Biochemist: This site on a UTRA domain-containing protein from Propionibacteriales combines an exposed strand edge, greasy patches and scattered charges. How does a small binder cover the hydrophobic parts without leaving polar groups stranded away from water?

The target: MIPSSWLPSYRADDLELIGYLAPAEPGADGEQVVPMTLLGTPLGAPMSVPAAEQVLEEVGLSYLAERWLLRHDDGPLAGQEQQVVVVEVTPESAVLSTADFALVVGSSRLGEPLRVELPTDRLRPLPR

The starting minibinder, 64 residues long: NMKLYHFLAFVRRPGEWPYIFTVFVRVESDDDDATVARYKREIAARLKDGPDVTVPVEFVRVEN

Modelled complex:
């Protein structure tokens, strides 16, 4: 679950959720936050709220449509990475698929689903 | 001439967080603009499962 202390940030044009502002470490002078993706990954060092909102606006959401590598920390695939795509995102979790590619029209699922709780450090982008 | 089209769909229901879906479409296409316009309509139509549901669809990119 995305921490409740992280403030949602919305795209100006259509008010879609585009990320979060995570409070900076205690003791920082002035109000500082870290811009976070919808997966809960940081997009920079602590910065002002207006600057963080601009970072999220500029990054957008296209990263969700990339191919990713999921790190397995336990089970039979422990220590391995697996190519996945992100199929569904909510504040609680992301649903991933291990299918290489599949047409899904009228369905919300591709291939075999895997769920990771958010925020996660188990996902890294596959280079294009 | 198979291409892979990437979309985001935002399924919004009253009183709920929006569900954000990625949709990948692999089809033959000679006209990207026409294909994008077609699948934006089809994705939205397929994911709209109620009268109060809105489904904006955003094209992200195409790859060969």
């Amino acid at each position: 679950m995305i921490p409740s202390s992280w403030l949602p940030s919305y795209r100006a044009d259509d008010l879609e959720l585009i990320g979060y502002l995570a409070p900076a470490e205690p003791g920082a002078d002035g109000e500082q936050v870290v811009p976070m993706t919808l997966l809960g990954t940081p997009l920079g060092a602590p910065m002002s709220v207006p600057a963080a909102e601009q970072v999220l606006e500029e990054v957008g959401l296209s990263y969700l449509a990339e191919r990713w590598l999921l790190r397995h920390d336990d089970g039979p695939l422990a220590g391995q990475e697996q190519q996945v795509v992100v199929v569904e995102v909510t504040p609680e979790s992301a649903v991933l698929s291990t299918a290489d590619f599949a047409l899904v029209v009228g369905s919300s699922r591709l291939g075999e689903p895997l769920r990771v709780e958010l925020p996660t450090d188990r996902l890294r982008p596959l280079p294009r | 001439n198979m291409k892979l089209y990437h979309f985001l769909a935002f399924v919004r229901r009253p009183g709920e967080w929006p569900y954000i879906f990625t949709v990948f479409v692999r089809v033959e296409s000679d006209d990207d603009d026409a294909t994008v316009a077609r699948y934006k309509r089809e994705i939205a139509a397929r994911l709209k499962d109620g009268p109060d549901v809105t489904v904006p669809v955003e094209f992200v990119r195409v790859e060969n």

Structural biologist: The binder pairs its second strand with the target's backbone at Val87 and Val89, with neighbouring strands and a helix adding side chains. All structures and outcomes here are predictions, with no measurements behind them. Each variant is compared with the reference, the best design so far.

Biochemist: Do E58W and R61Q together make this binder stickier to the target?

Structural biologist: No, it is predicted to be less sticky. On the binder's third strand, Glu58 and Arg61 form salt bridges with target Arg11 and Glu66, respectively. Both replacements are neutral, so lost charge pairing is a plausible cause, but the variant cannot be placed reliably, and neither substitution can be blamed alone.

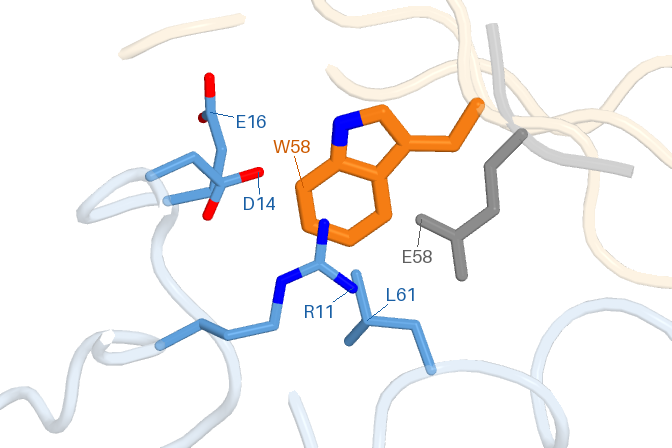
E58W near target Arg11, Asp14, Glu16 and Leu61, with the old side chain gray, the new one orange and target residues blue. Dashes in these pictures mark polar contacts in a single prediction; the text goes by what most predictions agree on, which may be fewer bonds.

Biochemist: What happens to binding when the binder carries R26H?

Structural biologist: Predicted binding stays level, so the start remains the reference. Arg26, on the binder's second strand, only grazes target Phe101, and histidine only grazes target Leu103. Neither seems to contribute much.

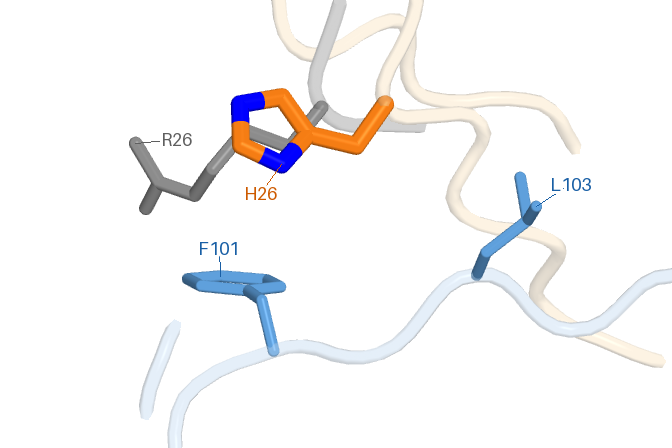
R26H with target Phe101 and Leu103.

Biochemist: Is the effect of L4E on affinity positive, negative or null?

Structural biologist: Positive in the prediction, and this becomes the reference. Leu4, on the binder's first strand, rests against target Phe101, whereas glutamate forms a salt bridge with target Arg67. Binder Phe24 also gains contact with target Ala102, and binder Arg61 a hydrogen bond to the backbone of target Ser62. A charge pair appears more useful here than a greasy contact.

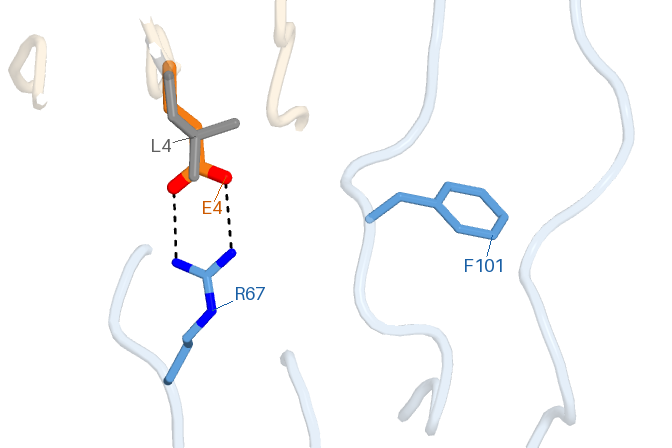
L4E with target Arg67 and Phe101.

Biochemist: Does F24L make the binder stickier?

Structural biologist: No, it is modelled as less sticky. The binder's second-strand Phe24 nestles against target Ala65, Arg67, Val85 and Ala102, while leucine meets target Phe101 instead. Binder His6 and Arg61 also lose hydrogen bonds to the target backbone, although binder Val25 gains contact with target Val105. Leucine probably cannot span the patch as a flat ring does.

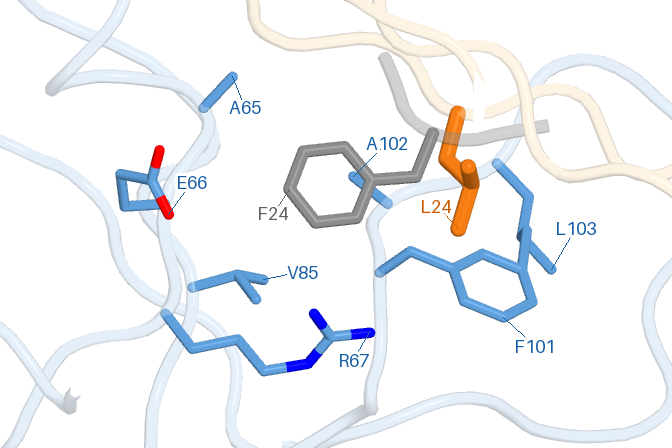
F24L among target Ala65, Arg67, Val85, Phe101 and Ala102.

Biochemist: What happens to binding with F24K?

Structural biologist: It is expected to deteriorate. Lysine likewise trades the ring's contacts for target Phe101, the same hydrogen bonds disappear, and binder Trp17 leaves target Pro8. A flexible, positive chain seems poorly suited to a largely hydrophobic patch bordered by target Arg67.

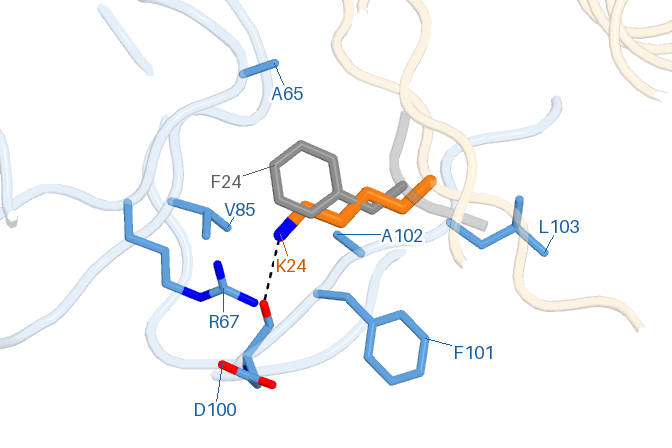
F24K among target Ala65, Arg67, Val85 and Phe101.

Biochemist: Is the effect of R61H positive, negative or null?

Structural biologist: Negative for predicted affinity. Binder Arg61 pairs with target Glu66 and hydrogen-bonds to the backbone of target Ser62 and Ala65. Histidine, shorter and mostly uncharged, merely brushes that surface, which suggests that arginine's reach and charged tip matter.

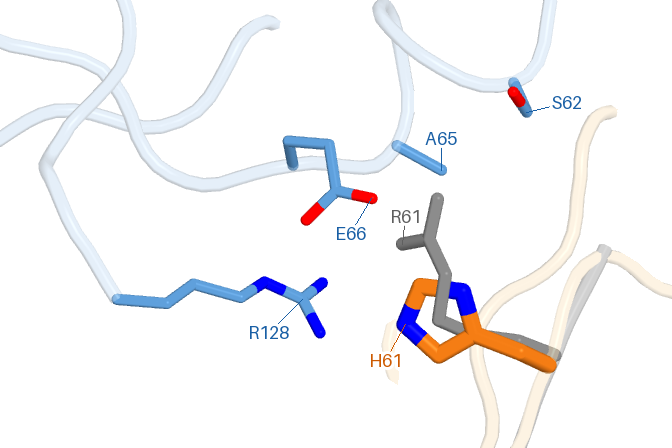
R61H with target Ser62, Ala65, Glu66 and Arg128.

Biochemist: Does R46H make the binder stickier?

Structural biologist: No, about equally sticky by prediction, so it is not kept. Arg46, on the binder's helix, lies against target Val105 and Gly106 and hydrogen-bonds to the latter's backbone. Histidine finds both packing and a backbone hydrogen bond at target Val104, apparently a fair exchange, even though binder Phe24 loses touch with target Ala102.

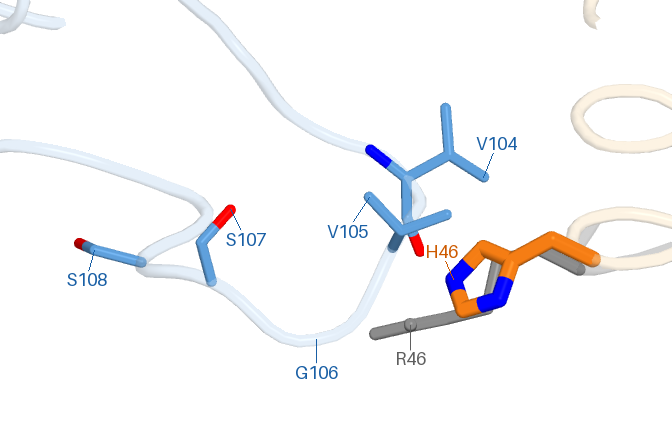
R46H beside target Val104, Val105 and Gly106.

Biochemist: What happens to binding when the binder carries E4Y?

Structural biologist: Computed binding deteriorates. Binder Glu4's salt bridge to target Arg67 gives way to a tyrosine that skims target Arg67 and Asp100. Binder Arg61 also loses its bond to target Ser62 and sits near the like-charged Arg67. The acid may help balance this positive neighbourhood.

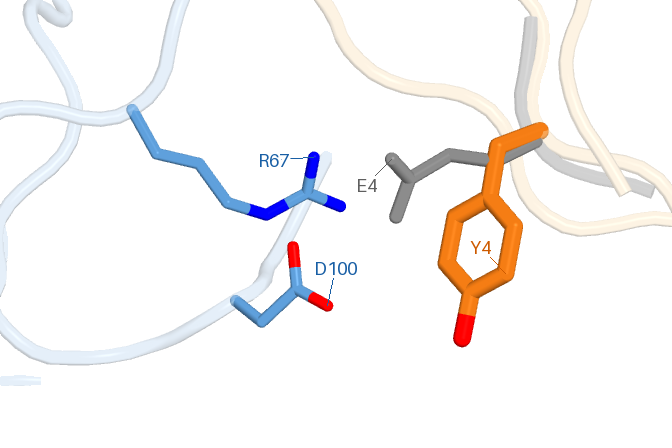
E4Y with target Arg67 and Asp100.

Biochemist: Is the combined effect of F10H and E42R positive, negative or null?

Structural biologist: Negative, as modelled. On the binder's first strand, Phe10 leans on target Glu16 and Leu61. Histidine keeps contact with Glu16 and hydrogen-bonds to it, but gives up the leucine. On the binder's helix, Glu42 hardly reaches target Val105, and arginine finds no lasting partner. Lost hydrophobic packing could explain this, though the substitutions are not separated.

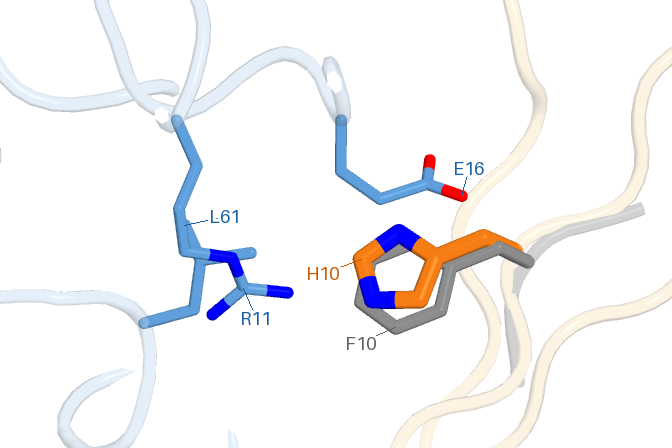
F10H with target Arg11, Glu16 and Leu61.

Biochemist: Do H6N and E42L make the binder stickier?

Structural biologist: No, less sticky in the prediction. The binder's first-strand His6 sits against target Ala65 and bonds to its backbone, while the smaller asparagine scarcely reaches it. Binder Leu42 makes no consistent contact with the target. That points toward position 6, but position 42 changes in both this variant and the previous one, and could contribute.

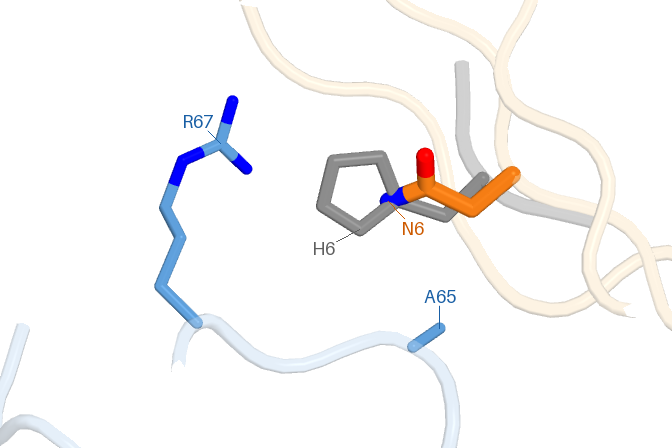
H6N with target Ala65 and Arg67.

Biochemist: What happens to binding with F24Y?

Structural biologist: Predicted binding deteriorates sharply. Tyrosine adds only a hydroxyl to binder Phe24, yet no trustworthy arrangement of the complex emerges. Perhaps the space around target Ala65, Arg67 and Val85 offers that hydroxyl neither room nor a partner, but there are no new contacts to confirm it.

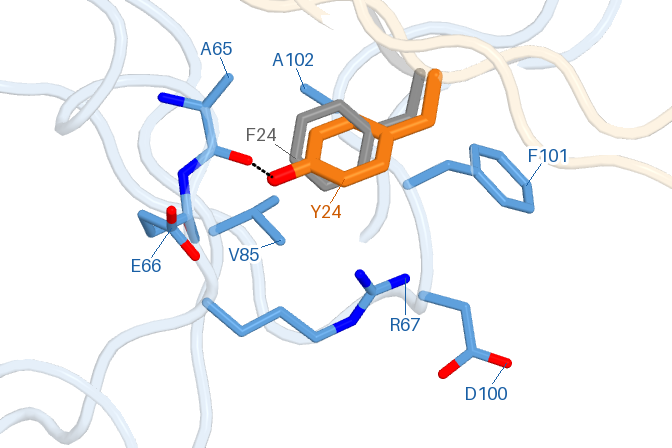
F24Y among target Ala65, Arg67, Val85 and Ala102.

Biochemist: Is the effect of T22V on affinity positive, negative or null?

Structural biologist: Positive by prediction, so T22V joins L4E in the reference. On the binder's pairing strand, Thr22 touches target Leu64 and Val86 and hydrogen-bonds to the Val86 backbone. Valine replaces the hydroxyl with a methyl, adding contact with target Ala65 while preserving backbone pairing with target Val87. Better hydrophobic fit seems to outweigh losing the hydroxyl's bond and the one from binder His6 to target Ala65.

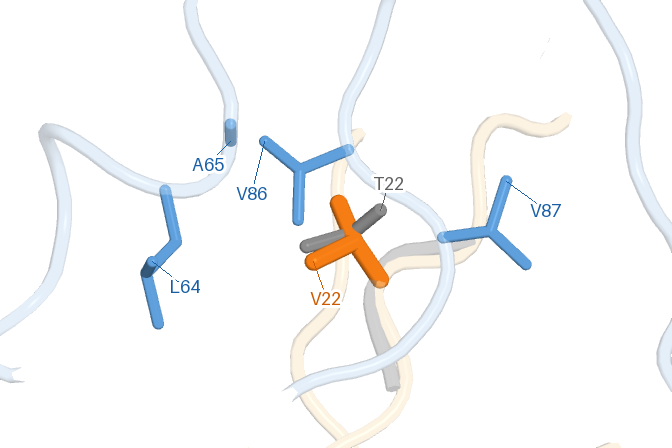
T22V with target Leu64, Ala65, Val86 and Val87.

Biochemist: Does V22L make the binder stickier?

Structural biologist: No, it is predicted to be far less sticky. Binder Val22 fits against target Leu64, Ala65 and Val86, but with leucine the binder's placement becomes uncertain. The longer side chain may crowd the paired strands, and it lacks the beta branching that favors strand geometry.

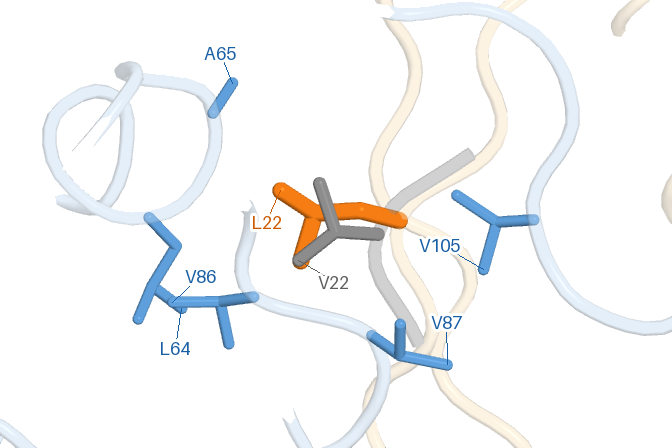
V22L with target Leu64, Ala65, Val86, Val87 and Val105.

Biochemist: What happens to binding when the binder carries R46Y?

Structural biologist: It is expected to stay level, and the reference stands. Binder Arg46 now rests on target Val104, and tyrosine does the same. This helix position seems to tolerate quite different side chains.

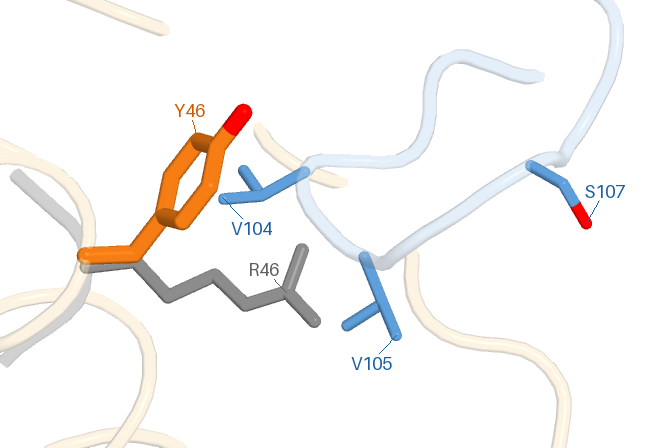
R46Y beside target Val104, Val105 and Ser107.

Biochemist: Is the effect of V22S positive, negative or null?

Structural biologist: Negative for computed affinity. Serine keeps the strand pairing and hydrogen-bonds to the backbone of target Leu64 and Val86, but valine's packing is gone. Binder His6 also trades packing against target Ala65 for a hydrogen bond. As with threonine, polar bonds appear to be worth less here than a snug nonpolar fit.

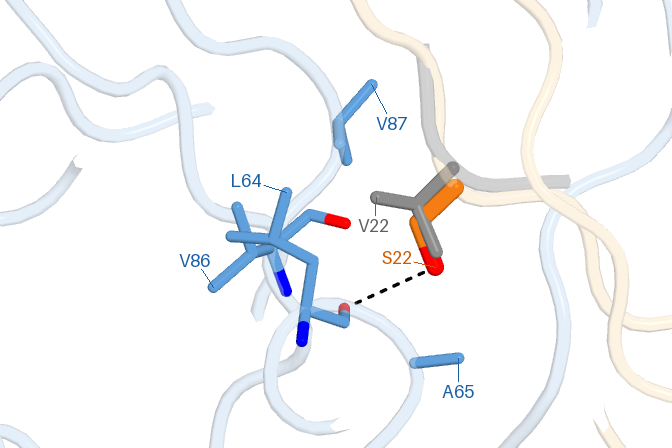
V22S with target Leu64, Ala65, Val86 and Val87.

Biochemist: Do Y19R and R46E make the binder stickier?

Structural biologist: Yes, stickier as modelled, and both enter the reference. On the binder's second strand, Arg19 keeps tyrosine's contact with target Thr90 and adds a salt bridge to target Glu88. Binder position 46 shifts from target Val104 to Val105. The new charge pair is an appealing explanation, but neither substitution appears alone, so the credit belongs to the two together.

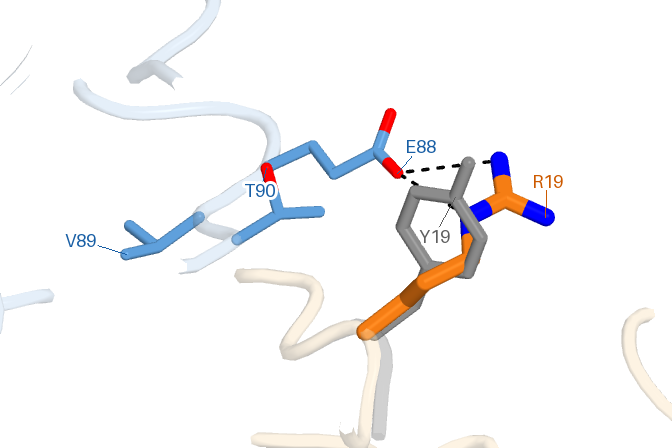
Y19R with target Glu88, Val89 and Thr90.

Biochemist: What happens to binding with E4V and R19Y?

Structural biologist: Predicted binding deteriorates greatly. Binder Val4 has no stable partner and binder Tyr19 retains only target Thr90, so the salt bridges to target Arg67 and Glu88 both vanish. Binder Phe24 also loses target Ala65 and Arg67, and binder Arg61 its bond to target Ser62. Removing both charge pairs may loosen the wider interface, though each one's share is unknown.

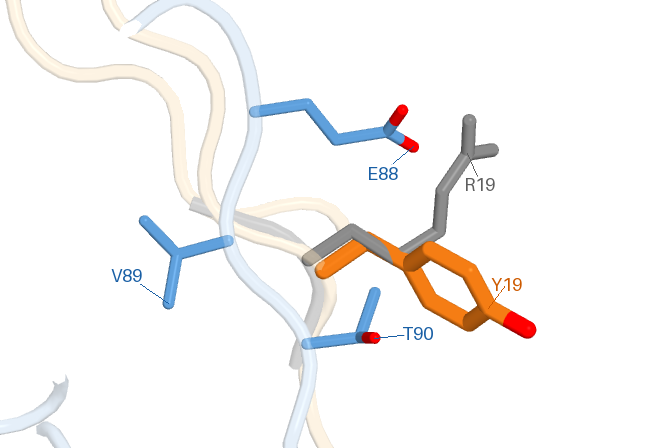
R19Y with target Glu88, Val89 and Thr90.

Biochemist: Is the combined effect of I43F and R61K positive, negative or null?

Structural biologist: Negative in the prediction. On the binder's helix, Ile43 touches target Val105, whereas phenylalanine meets target Leu103. Binder Lys61 keeps the salt bridge to target Glu66 but lacks arginine's bonds to the target backbone. Binder Phe24 gains a backbone bond with target Leu103, yet it and binder His6 lose packing against target Ala65. Either the added bulk or lysine's simpler tip could be responsible.

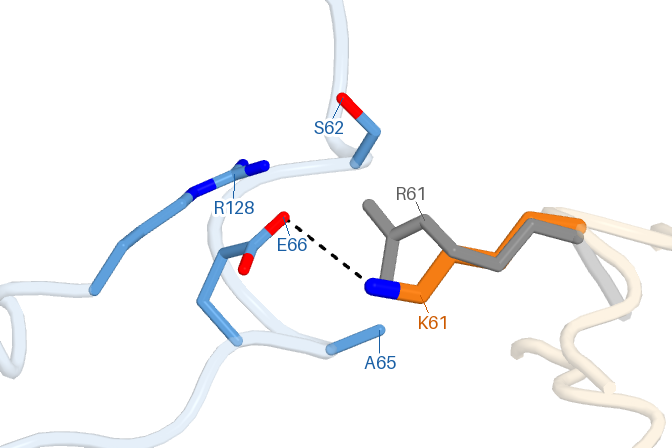
R61K with target Ser62, Ala65, Glu66 and Arg128.

Biochemist: Which design comes out best overall?

Structural biologist: The one carrying L4E, Y19R, T22V and R46E. Its predicted binding is far better than the start's, and its interface is modelled with confidence.

Its sequence: NMKEYHFLAFVRRPGEWPRIFVVFVRVESDDDDATVARYKREIAAELKDGPDVTVPVEFVRVEN

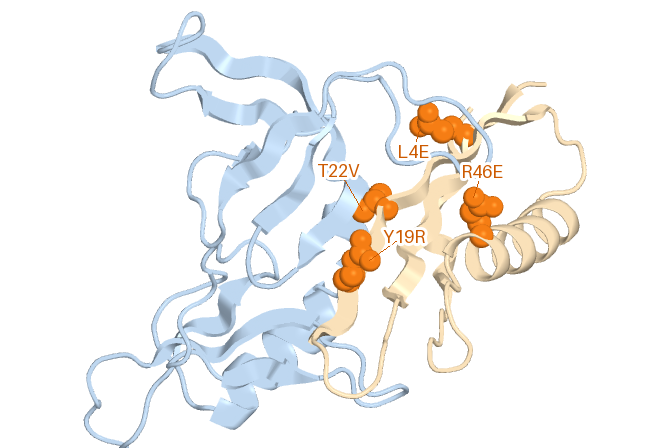
The whole final complex, with the target pale blue, the binder pale orange and the side chains changed by L4E, Y19R, T22V and R46E as orange spheres.

Biochemist: So what does this target want from a binder?

Structural biologist: The predictions favor a strand that pairs with target Val87 and Val89 and carries closely fitted hydrophobic side chains: valine at binder position 22 and phenylalanine at 24. Around these they favor complementary charges, with binder Glu4 facing target Arg67 and binder Arg61 reaching target Glu66 and the nearby backbone. Binder Arg19 opposite target Glu88, binder Glu58 opposite target Arg11, and the packing of binder His6 and Phe10 also look useful, though that evidence comes from paired substitutions. Binder positions 26 and 46 appear more forgiving.

In the binder, the predictions argue against removing the paired charges, putting a polar or longer side chain at 22, or replacing the ring at 24 with an aliphatic, charged or even hydroxyl-bearing alternative.